Student: Which surface of the target, a PilZ domain-containing protein, does this nanobody cover?

Target: MIEKRAAQRHRVFKGGTITFESSGISCTVRNMSAGGAAIDLDTPVTLPQSFTLSIARDDFVRNCRTVWRSDKRVGLAFVQ

Starting nanobody: DVQLVESGGGLVNPGGSLRLSCAASGRSISDQLMGWFRQAPGKEREFVVAIDWDGRTYDAVSLEGRFTISRDNAKNTVYLQINSLRPEDTAVYYCASTEDTDYDFGDTESGDFYWGQGTLVTVSS

Backbone model:
Amino acid sequence: MIEKRAAQRHRVFKGGTITFESSGISCTVRNMSAGGAAIDLDTPVTLPQSFTLSIARDDFVRNCRTVWRSDKRVGLAFVQ
Amino acid sequence: DVQLVESGGGLVNPGGSLRLSCAASGRSISDQLMGWFRQAPGKEREFVVAIDWDGRTYDAVSLEGRFTISRDNAKNTVYLQINSLRPEDTAVYYCASTEDTDYDFGDTESGDFYWGQGTLVTVSS
């Protein structure tokens, strides 16, 4: 687990898109910080370990890795 | 207030299995998300598994599915089954609960989590 001195997560409720390989799926971003996010998947699907999250309204695009998961909610860390 | 008491820790051999229990009191767990975390010596507390009020389970990706949570609402108790134990699983295991619907297991300081006192699991090397 990452040291807790990192930026606090904020509740945001924004629509986003998860992209990996040639697939794109919709999600809702529940909360977000500088280092990561928790997202809800609109359709139950298993994500790969690495993928891209985009939030079009914010021009936000980041590479991500999965840290914890279920068939609905996924915790991710931003890489780079 | 909810109070959580873990039990079942002890010394086990590598490759073995162990079942931990977390008895809750003060409130019913039926509307709580229940989770297990662990803290190895010199490391930060890390998420292991959780189960929500609808029975959906949540798993830490790095732990490769060796940890299974279950709940028994009638007994107000949750369990952690640990299989294929390895020396690196040595840690104090904590039970936690929350009613917060915006939970994030990577940032438990922002959520309203209640914590047990922990039970020590030691896997011999």
């Amino acid at each position: 687990m990452i040291e807790k001195r990192a930026a606090q997560r904020h509740r945001v409720f924004k629509g986003g898109t998860i992209t990996f390989e040639s697939s794109g799926i919709s999600c809702t971003v529940r909360n977000m910080s500088a280092g990561g996010a928790a997202i809800d998947l609109d359709t139950p699907v298993t994500l790969p370990q690495s993928f891209t999250l985009s939030i079009a309204r914010d021009d936000f695009v980041r590479n991500c890795r999965t840290v914890w998961r279920s068939d609905k909610r996924v915790g991710l860390a931003f890489v780079q | 207030d909810v109070q959580l008491v873990e039990s079942g820790g002890g010394l086990v051999n590598p490759g073995g299995s162990l079942r931990l229990s977390c008895a809750a009191s003060g409130r019913s767990i039926s509307d709580q998300l229940m989770g297990w975390f662990r803290q190895a010596p010199g490391k930060e507390r890390e998420f292991v598994v959780a189960i929500d009020w609808d029975g959906r389970t949540y798993d830490a990706v790095s732990l490769e599915g060796r940890f299974t949570i279950s709940r028994d609402n009638a007994k107000n108790t949750v369990y952690l089954q640990i299989n294929s134990l390895r020396p690196e699983d040595t840690a104090v295991y904590y039970c936690a609960s929350t009613e917060d619907t915006d939970y994030d297991f990577g940032d438990t300081e922002s959520g309203d989590f209640y914590w047990g006192q922990g039970t020590l699991v030691t896997v011999s090397s």

Tutor: It covers strands around target Trp68 and a basic patch including Arg9, Arg11 and Arg30. The binder's CDR2 and framework lie along target residues 66 to 72, while CDR3 reaches the basic patch. Numbering is sequential along each chain, not an antibody scheme. All structures, and all verdicts on binding, are computed rather than measured.

Student: True or false: the binder mutant with p.Tyr58Arg and p.Tyr103Trp binds about as well as its parent, the best design so far.

Tutor: False; it is predicted to bind far worse. In the parent, Tyr58 rests against target Trp68 and Ser70, and Tyr103 against target Arg73. The mutant cannot be placed reliably, so its contacts are unknown.

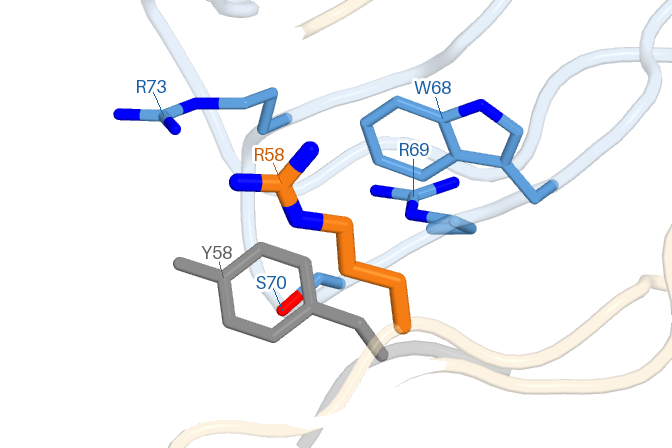
Binder p.Tyr58Arg, with the old side chain gray, the new one orange, and target Trp68, Arg69, Ser70 and Arg73 blue. Each close-up shows one of several predicted models, with close polar atoms joined by dashes; only those that persist from model to model count as bonds in the text.

Student: Does p.Tyr58Arg with p.Asp100Asn raise binding?

Tutor: It doesn't; predicted binding falls. Asparagine lacks the charge that pairs binder Asp100 with target Arg11, and position 58 loses its ring. Either could matter, but the placement is again uncertain.

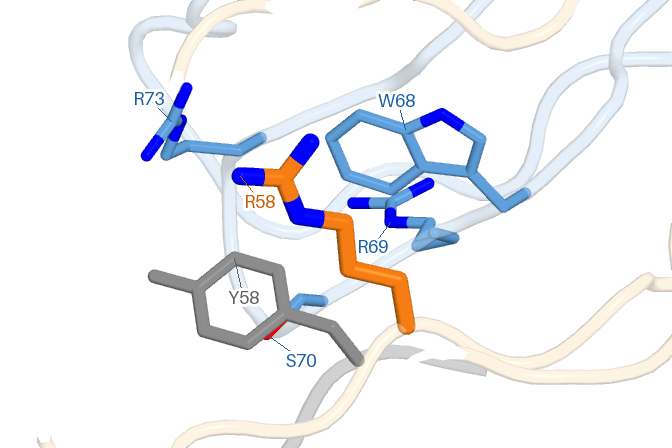
Binder p.Tyr58Arg beside target Trp68, Arg69, Ser70 and Arg73.

Student: Is p.Asp104Asn with p.Gly106Asn an upgrade?

Tutor: Yes, a predicted upgrade. In CDR3, residue 104 trades a salt bridge with target Arg9 for a hydrogen bond to Asn31, staying against Ala38. Binder Gly106 only grazes target Trp68, whereas Asn106 hydrogen-bonds to it and to the Leu76 backbone. These amide bonds may together outweigh the lost bridge. This mutant becomes the parent.

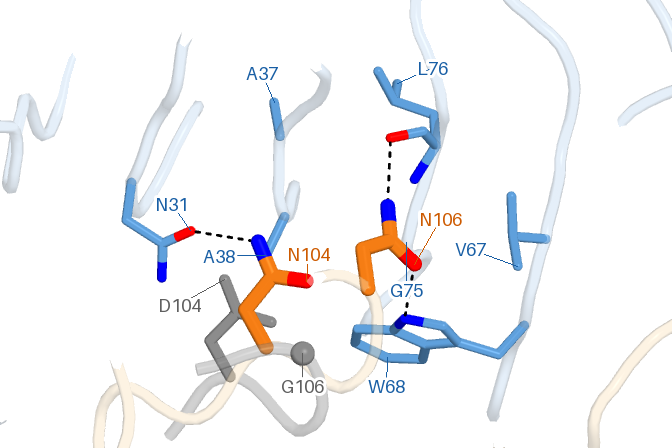
Binder p.Asp104Asn and p.Gly106Asn with target Asn31, Ala38, Trp68 and Leu76.

Student: Consider p.Arg56Thr with p.Tyr58Arg. Does that raise, lower or preserve binding?

Tutor: It lowers predicted binding sharply. Binder Arg56 forms a salt bridge with target Asp71, which the short, neutral threonine hardly reaches. Binder Arg58 still lies against target Trp68 and Ser70, but its charge approaches Arg73, and CDR3 loses contact with that arginine. Lost attraction and new repulsion may both contribute.

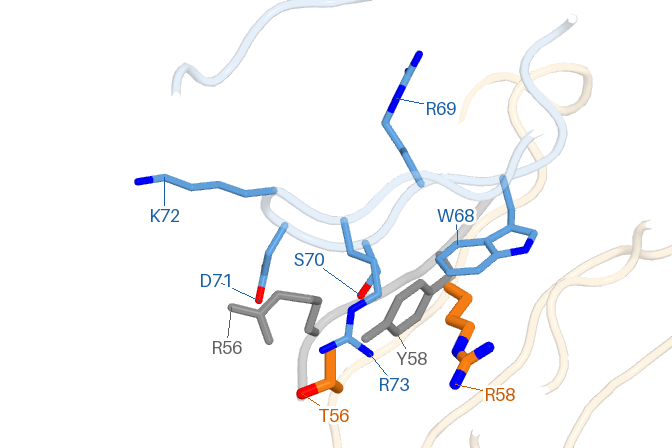
Binder p.Arg56Thr and p.Tyr58Arg with target Trp68, Ser70, Asp71 and Arg73.

Student: Briefly, how do p.Tyr103Phe and p.Asp107Tyr change binding?

Tutor: They boost modelled binding. Binder Asp107 has no lasting partner, while Tyr107 spreads over target Ala6, Ala7 and Arg9 and hydrogen-bonds to the backbone of Gly35 and Gly36, plausibly filling unused surface. Binder Phe103 stays against target Arg73 and adds a backbone hydrogen bond to it. The nanobody also shifts, pairing its Asp100 with target Arg11. Both substitutions carry forward.

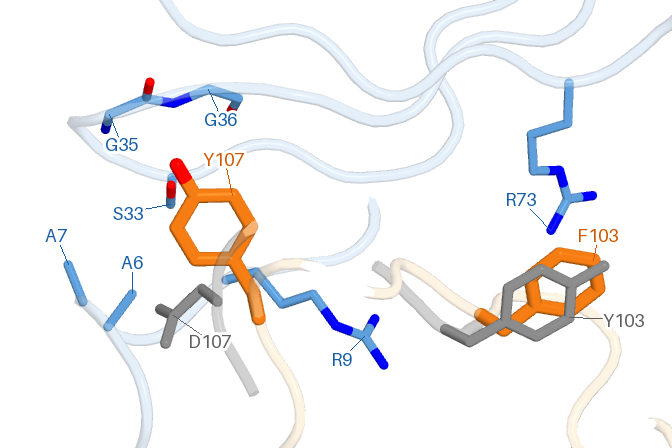
Binder p.Tyr103Phe and p.Asp107Tyr with target Ala7, Arg9, Gly35, Gly36 and Arg73.

Student: Is p.Asp102Gln with p.Ser110Val expected to enhance or reduce affinity?

Tutor: It is expected to reduce it greatly. Binder Asp102 forms salt bridges with target Arg11 and Arg30, which neutral glutamine cannot. The nanobody shifts, and its Arg56 and Asp100 lose their bridges too. Position 110 has no stable contact either way, so the missing charge is the likelier cause.

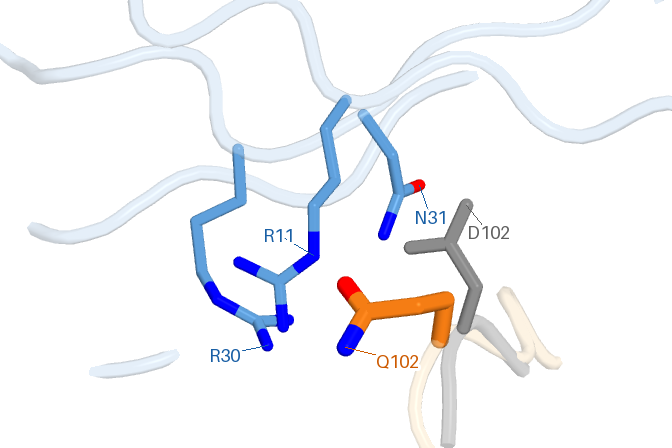
Binder p.Asp102Gln near target Arg11, Arg30 and Asn31, with the parent overlaid on the new pose.

Student: True or false: p.Asp102Glu with p.Asp112Glu binds about as well as the parent.

Tutor: False; predicted binding is weaker. Binder Glu102 keeps the bridge to target Arg30 but loses the one to Arg11. Binder residue 112 swaps a bridge with target Arg9 for contact with Ile2. Charge is unchanged, which suggests that side-chain length matters.

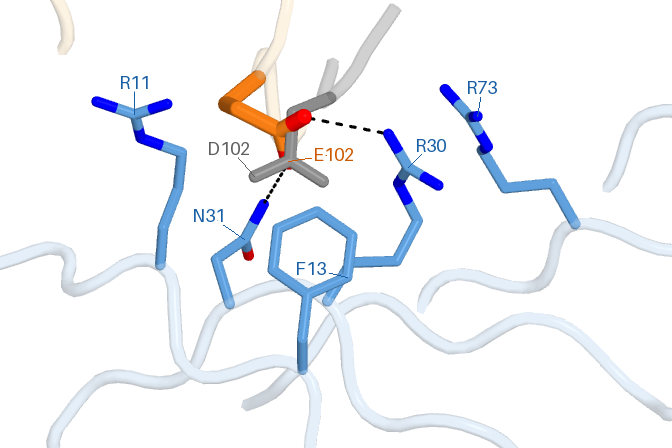
Binder p.Asp102Glu with target Arg11, Phe13, Arg30 and Asn31.

Student: Does p.Asp102Gln with p.Ser110Leu raise binding?

Tutor: No, computed binding drops steeply. Binder Gln102 hydrogen-bonds to target Asn31 but forfeits the aspartate's bridges, and those from binder Arg56 and Asp100 vanish as the nanobody moves. Leu110, like serine, finds no regular partner. Again the charge at 102 seems important.

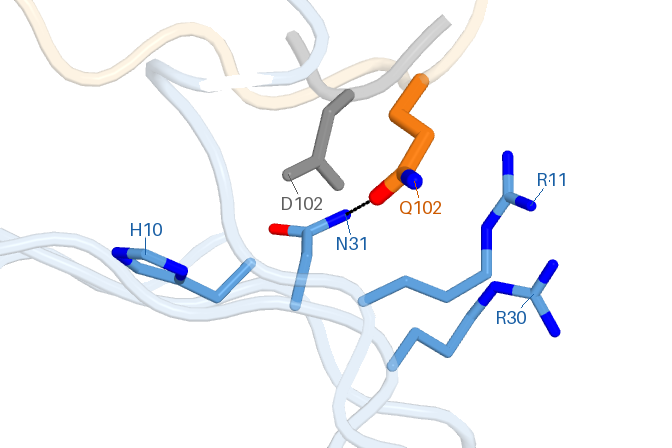
Binder p.Asp102Gln near target His10, Arg11, Arg30 and Asn31, with the parent overlaid on the new pose.

Student: Is p.Asp59Met with p.Phe103Ser an upgrade?

Tutor: No, a large predicted downgrade. Binder residue 59 keeps its backbone bond to target Arg69. Small Ser103, however, loses the phenylalanine's hold on target Arg73 and merely brushes Arg9 and Trp68. The nanobody repositions, breaking its bridge to target Asp71. Losing the ring is the more visible explanation.

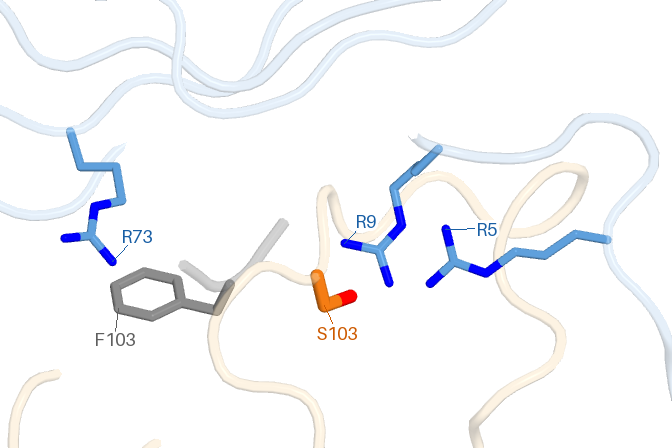
Binder p.Phe103Ser with target Arg5, Arg9 and Arg73.

Student: Do p.Phe103Tyr and p.Tyr107Pro raise, lower or preserve binding?

Tutor: They lower it greatly in the prediction. Proline keeps none of binder Tyr107's contacts, and in the shifted complex Tyr103 meets target Trp68 instead of Arg73. Proline removes a broad ring and restricts the backbone, so it may reshape CDR3.

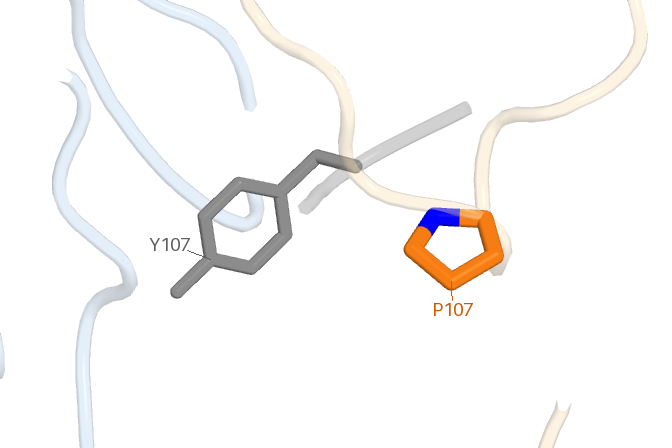
Binder p.Tyr107Pro, with the parent overlaid on the new pose and no target residue near enough to draw.

Student: How do p.Arg56Pro and p.Asn104Gln change binding?

Tutor: They severely erode predicted binding. Proline cannot reproduce binder Arg56's bridge to target Asp71, and glutamine may be too long for Asn104's place by target Asn31 and Ala38. No dependable arrangement emerges to check either idea.

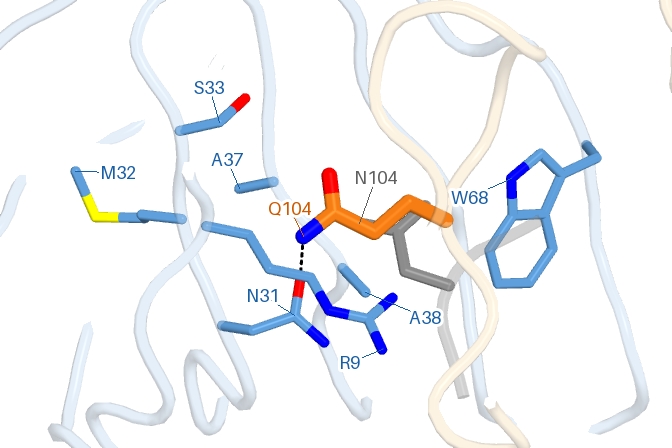
Binder p.Asn104Gln with target Arg9, Asn31 and Ala38.

Student: Should p.Asp59Gln with p.Phe113Trp enhance or reduce affinity?

Tutor: The pair is expected to enhance it, and joins the parent. Binder residue 59 retains its backbone bond to target Arg69, and neither side chain at 113 engages the target consistently. Binder Tyr107 even loses some contact with target Gly35 and Gly36. The contacts don't explain this gain.

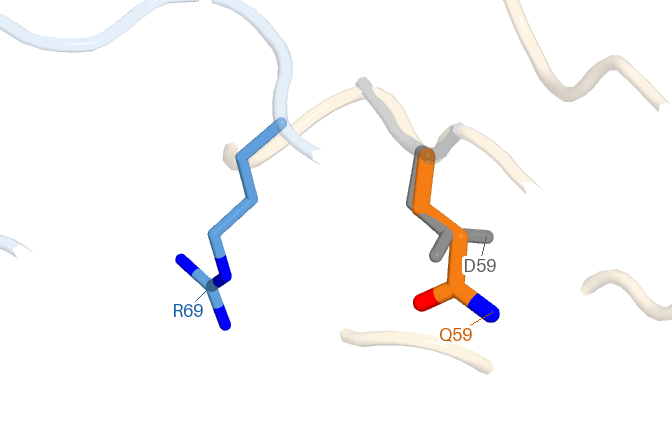
Binder p.Asp59Gln beside target Arg69.

Student: True or false: p.Arg56Lys with p.Thr57Asp binds about as well as the parent.

Tutor: False; modelled binding is far weaker. Although positive, binder Lys56 touches only target Ser70, giving up Lys72 and the Asp71 bridge. Binder residue 57 goes from a glancing contact to a backbone bond with target Ser70. Arginine's reach may be needed, or the new acid may be unwelcome near Asp71.

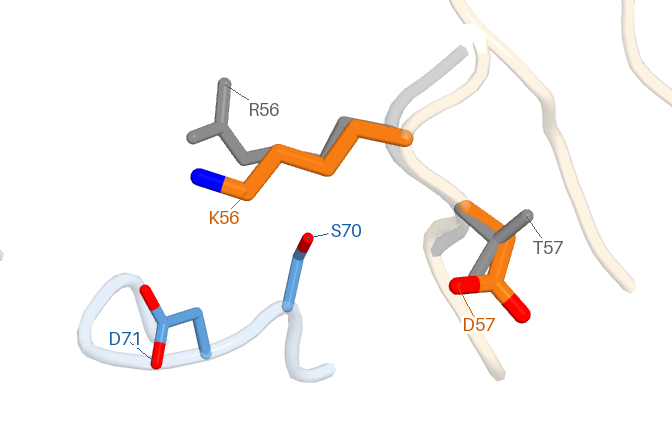
Binder p.Arg56Lys and p.Thr57Asp near target Ser70 and Asp71, with the parent overlaid on the new pose.

Student: Does p.Thr57Trp with p.Ser110Arg raise binding?

Tutor: It doesn't; it is predicted to lower it. Binder residue 57 only skims target Arg69 and Ser70 before and after, and 110 still lacks a settled partner. The contacts offer no clear reason.

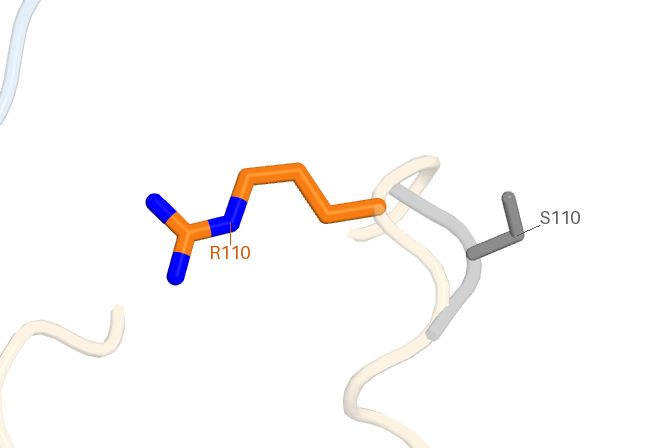
Binder p.Ser110Arg, with the parent overlaid on the new pose and no target residue near enough to draw.

Student: Is p.Tyr58Leu with p.Asn106Leu an upgrade?

Tutor: No, a major computed downgrade. Both parent residues meet target Trp68, Tyr58 through packing and Asn106 through a hydrogen bond. Leucine offers neither a flat ring nor a polar group, which may matter, though the mutant's position is unresolved.

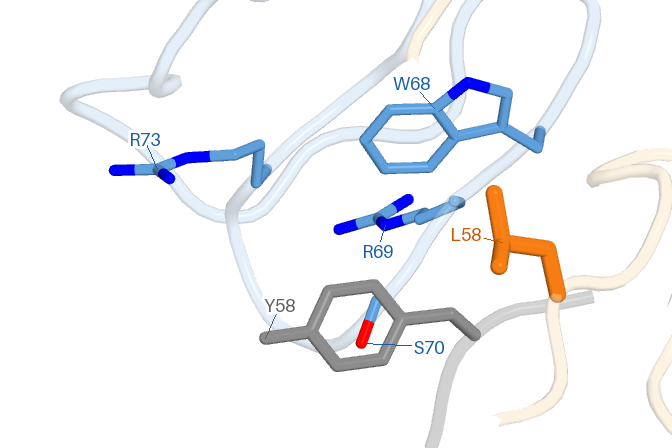
Binder p.Tyr58Leu with target Trp68, Arg69, Ser70 and Arg73.

Student: Consider p.Tyr58Lys with p.Asn106Ile. Is binding raised, lowered or preserved?

Tutor: It is predicted to be much lower. The same ring and amide are removed from beside target Trp68, and lysine adds positive charge near a basic surface. These are possible causes only, since the modelled complex is unreliable.

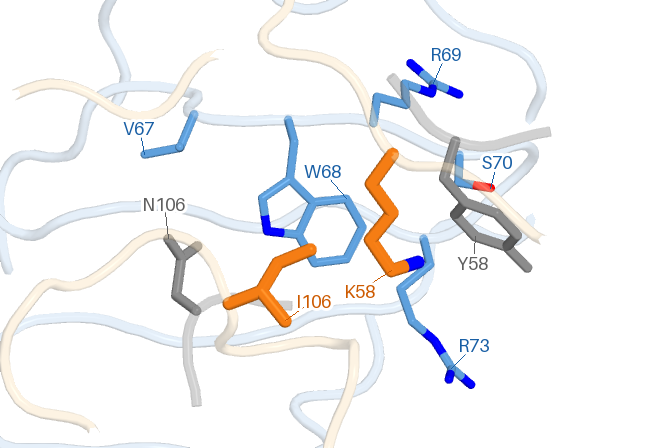
Binder p.Tyr58Lys and p.Asn106Ile with target Val67, Trp68, Ser70 and Arg73.

Student: Which design is best overall?

Tutor: The one carrying p.Asp59Gln, p.Tyr103Phe, p.Asp104Asn, p.Gly106Asn, p.Asp107Tyr and p.Phe113Trp. It is predicted to bind far better than the start, with a confidently modelled interface.

Final nanobody: DVQLVESGGGLVNPGGSLRLSCAASGRSISDQLMGWFRQAPGKEREFVVAIDWDGRTYQAVSLEGRFTISRDNAKNTVYLQINSLRPEDTAVYYCASTEDTDFNFNYTESGDWYWGQGTLVTVSS

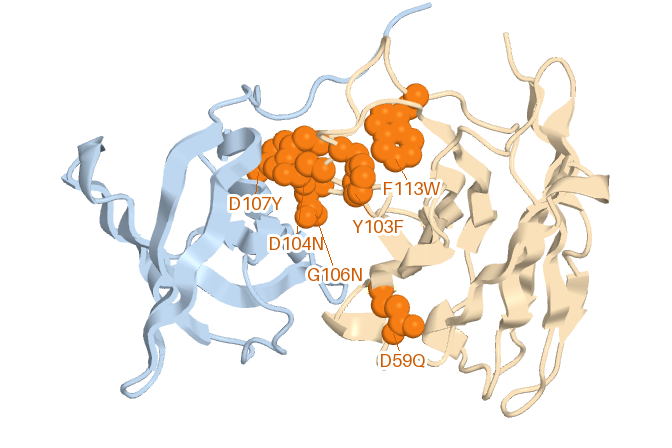
The final complex, with the target pale blue, the binder pale orange and side chains that differ from the start as orange spheres.

Student: So what does this target want from a binder?

Tutor: The substitutions come in pairs, so individual preferences are inferences. The predictions favor aspartates at binder 100 and 102, facing the target's basic patch, and arginine at binder 56, facing target Asp71. Acid is not needed everywhere: the favored binder has Asn104 bonding to target Asn31, and Tyr107 lying against target Ala7, Arg9 and Ser33.

Around target Trp68, they favor binder aromatics Phe47, Tyr58 and Phe105, plus a hydrogen bond from Asn106, while binder Phe103 covers target Arg73. Binder Gln59 and Val61 pair backbone to backbone with target Arg69 and Val67. Positions 47, 61 and 105 are never varied, so their support comes from contacts alone.

The predictions argue against neutralizing or lengthening binder Asp102, replacing Arg56 even with lysine, putting positive or aliphatic side chains at 58, making 106 hydrophobic, or removing the rings at 103 and 107.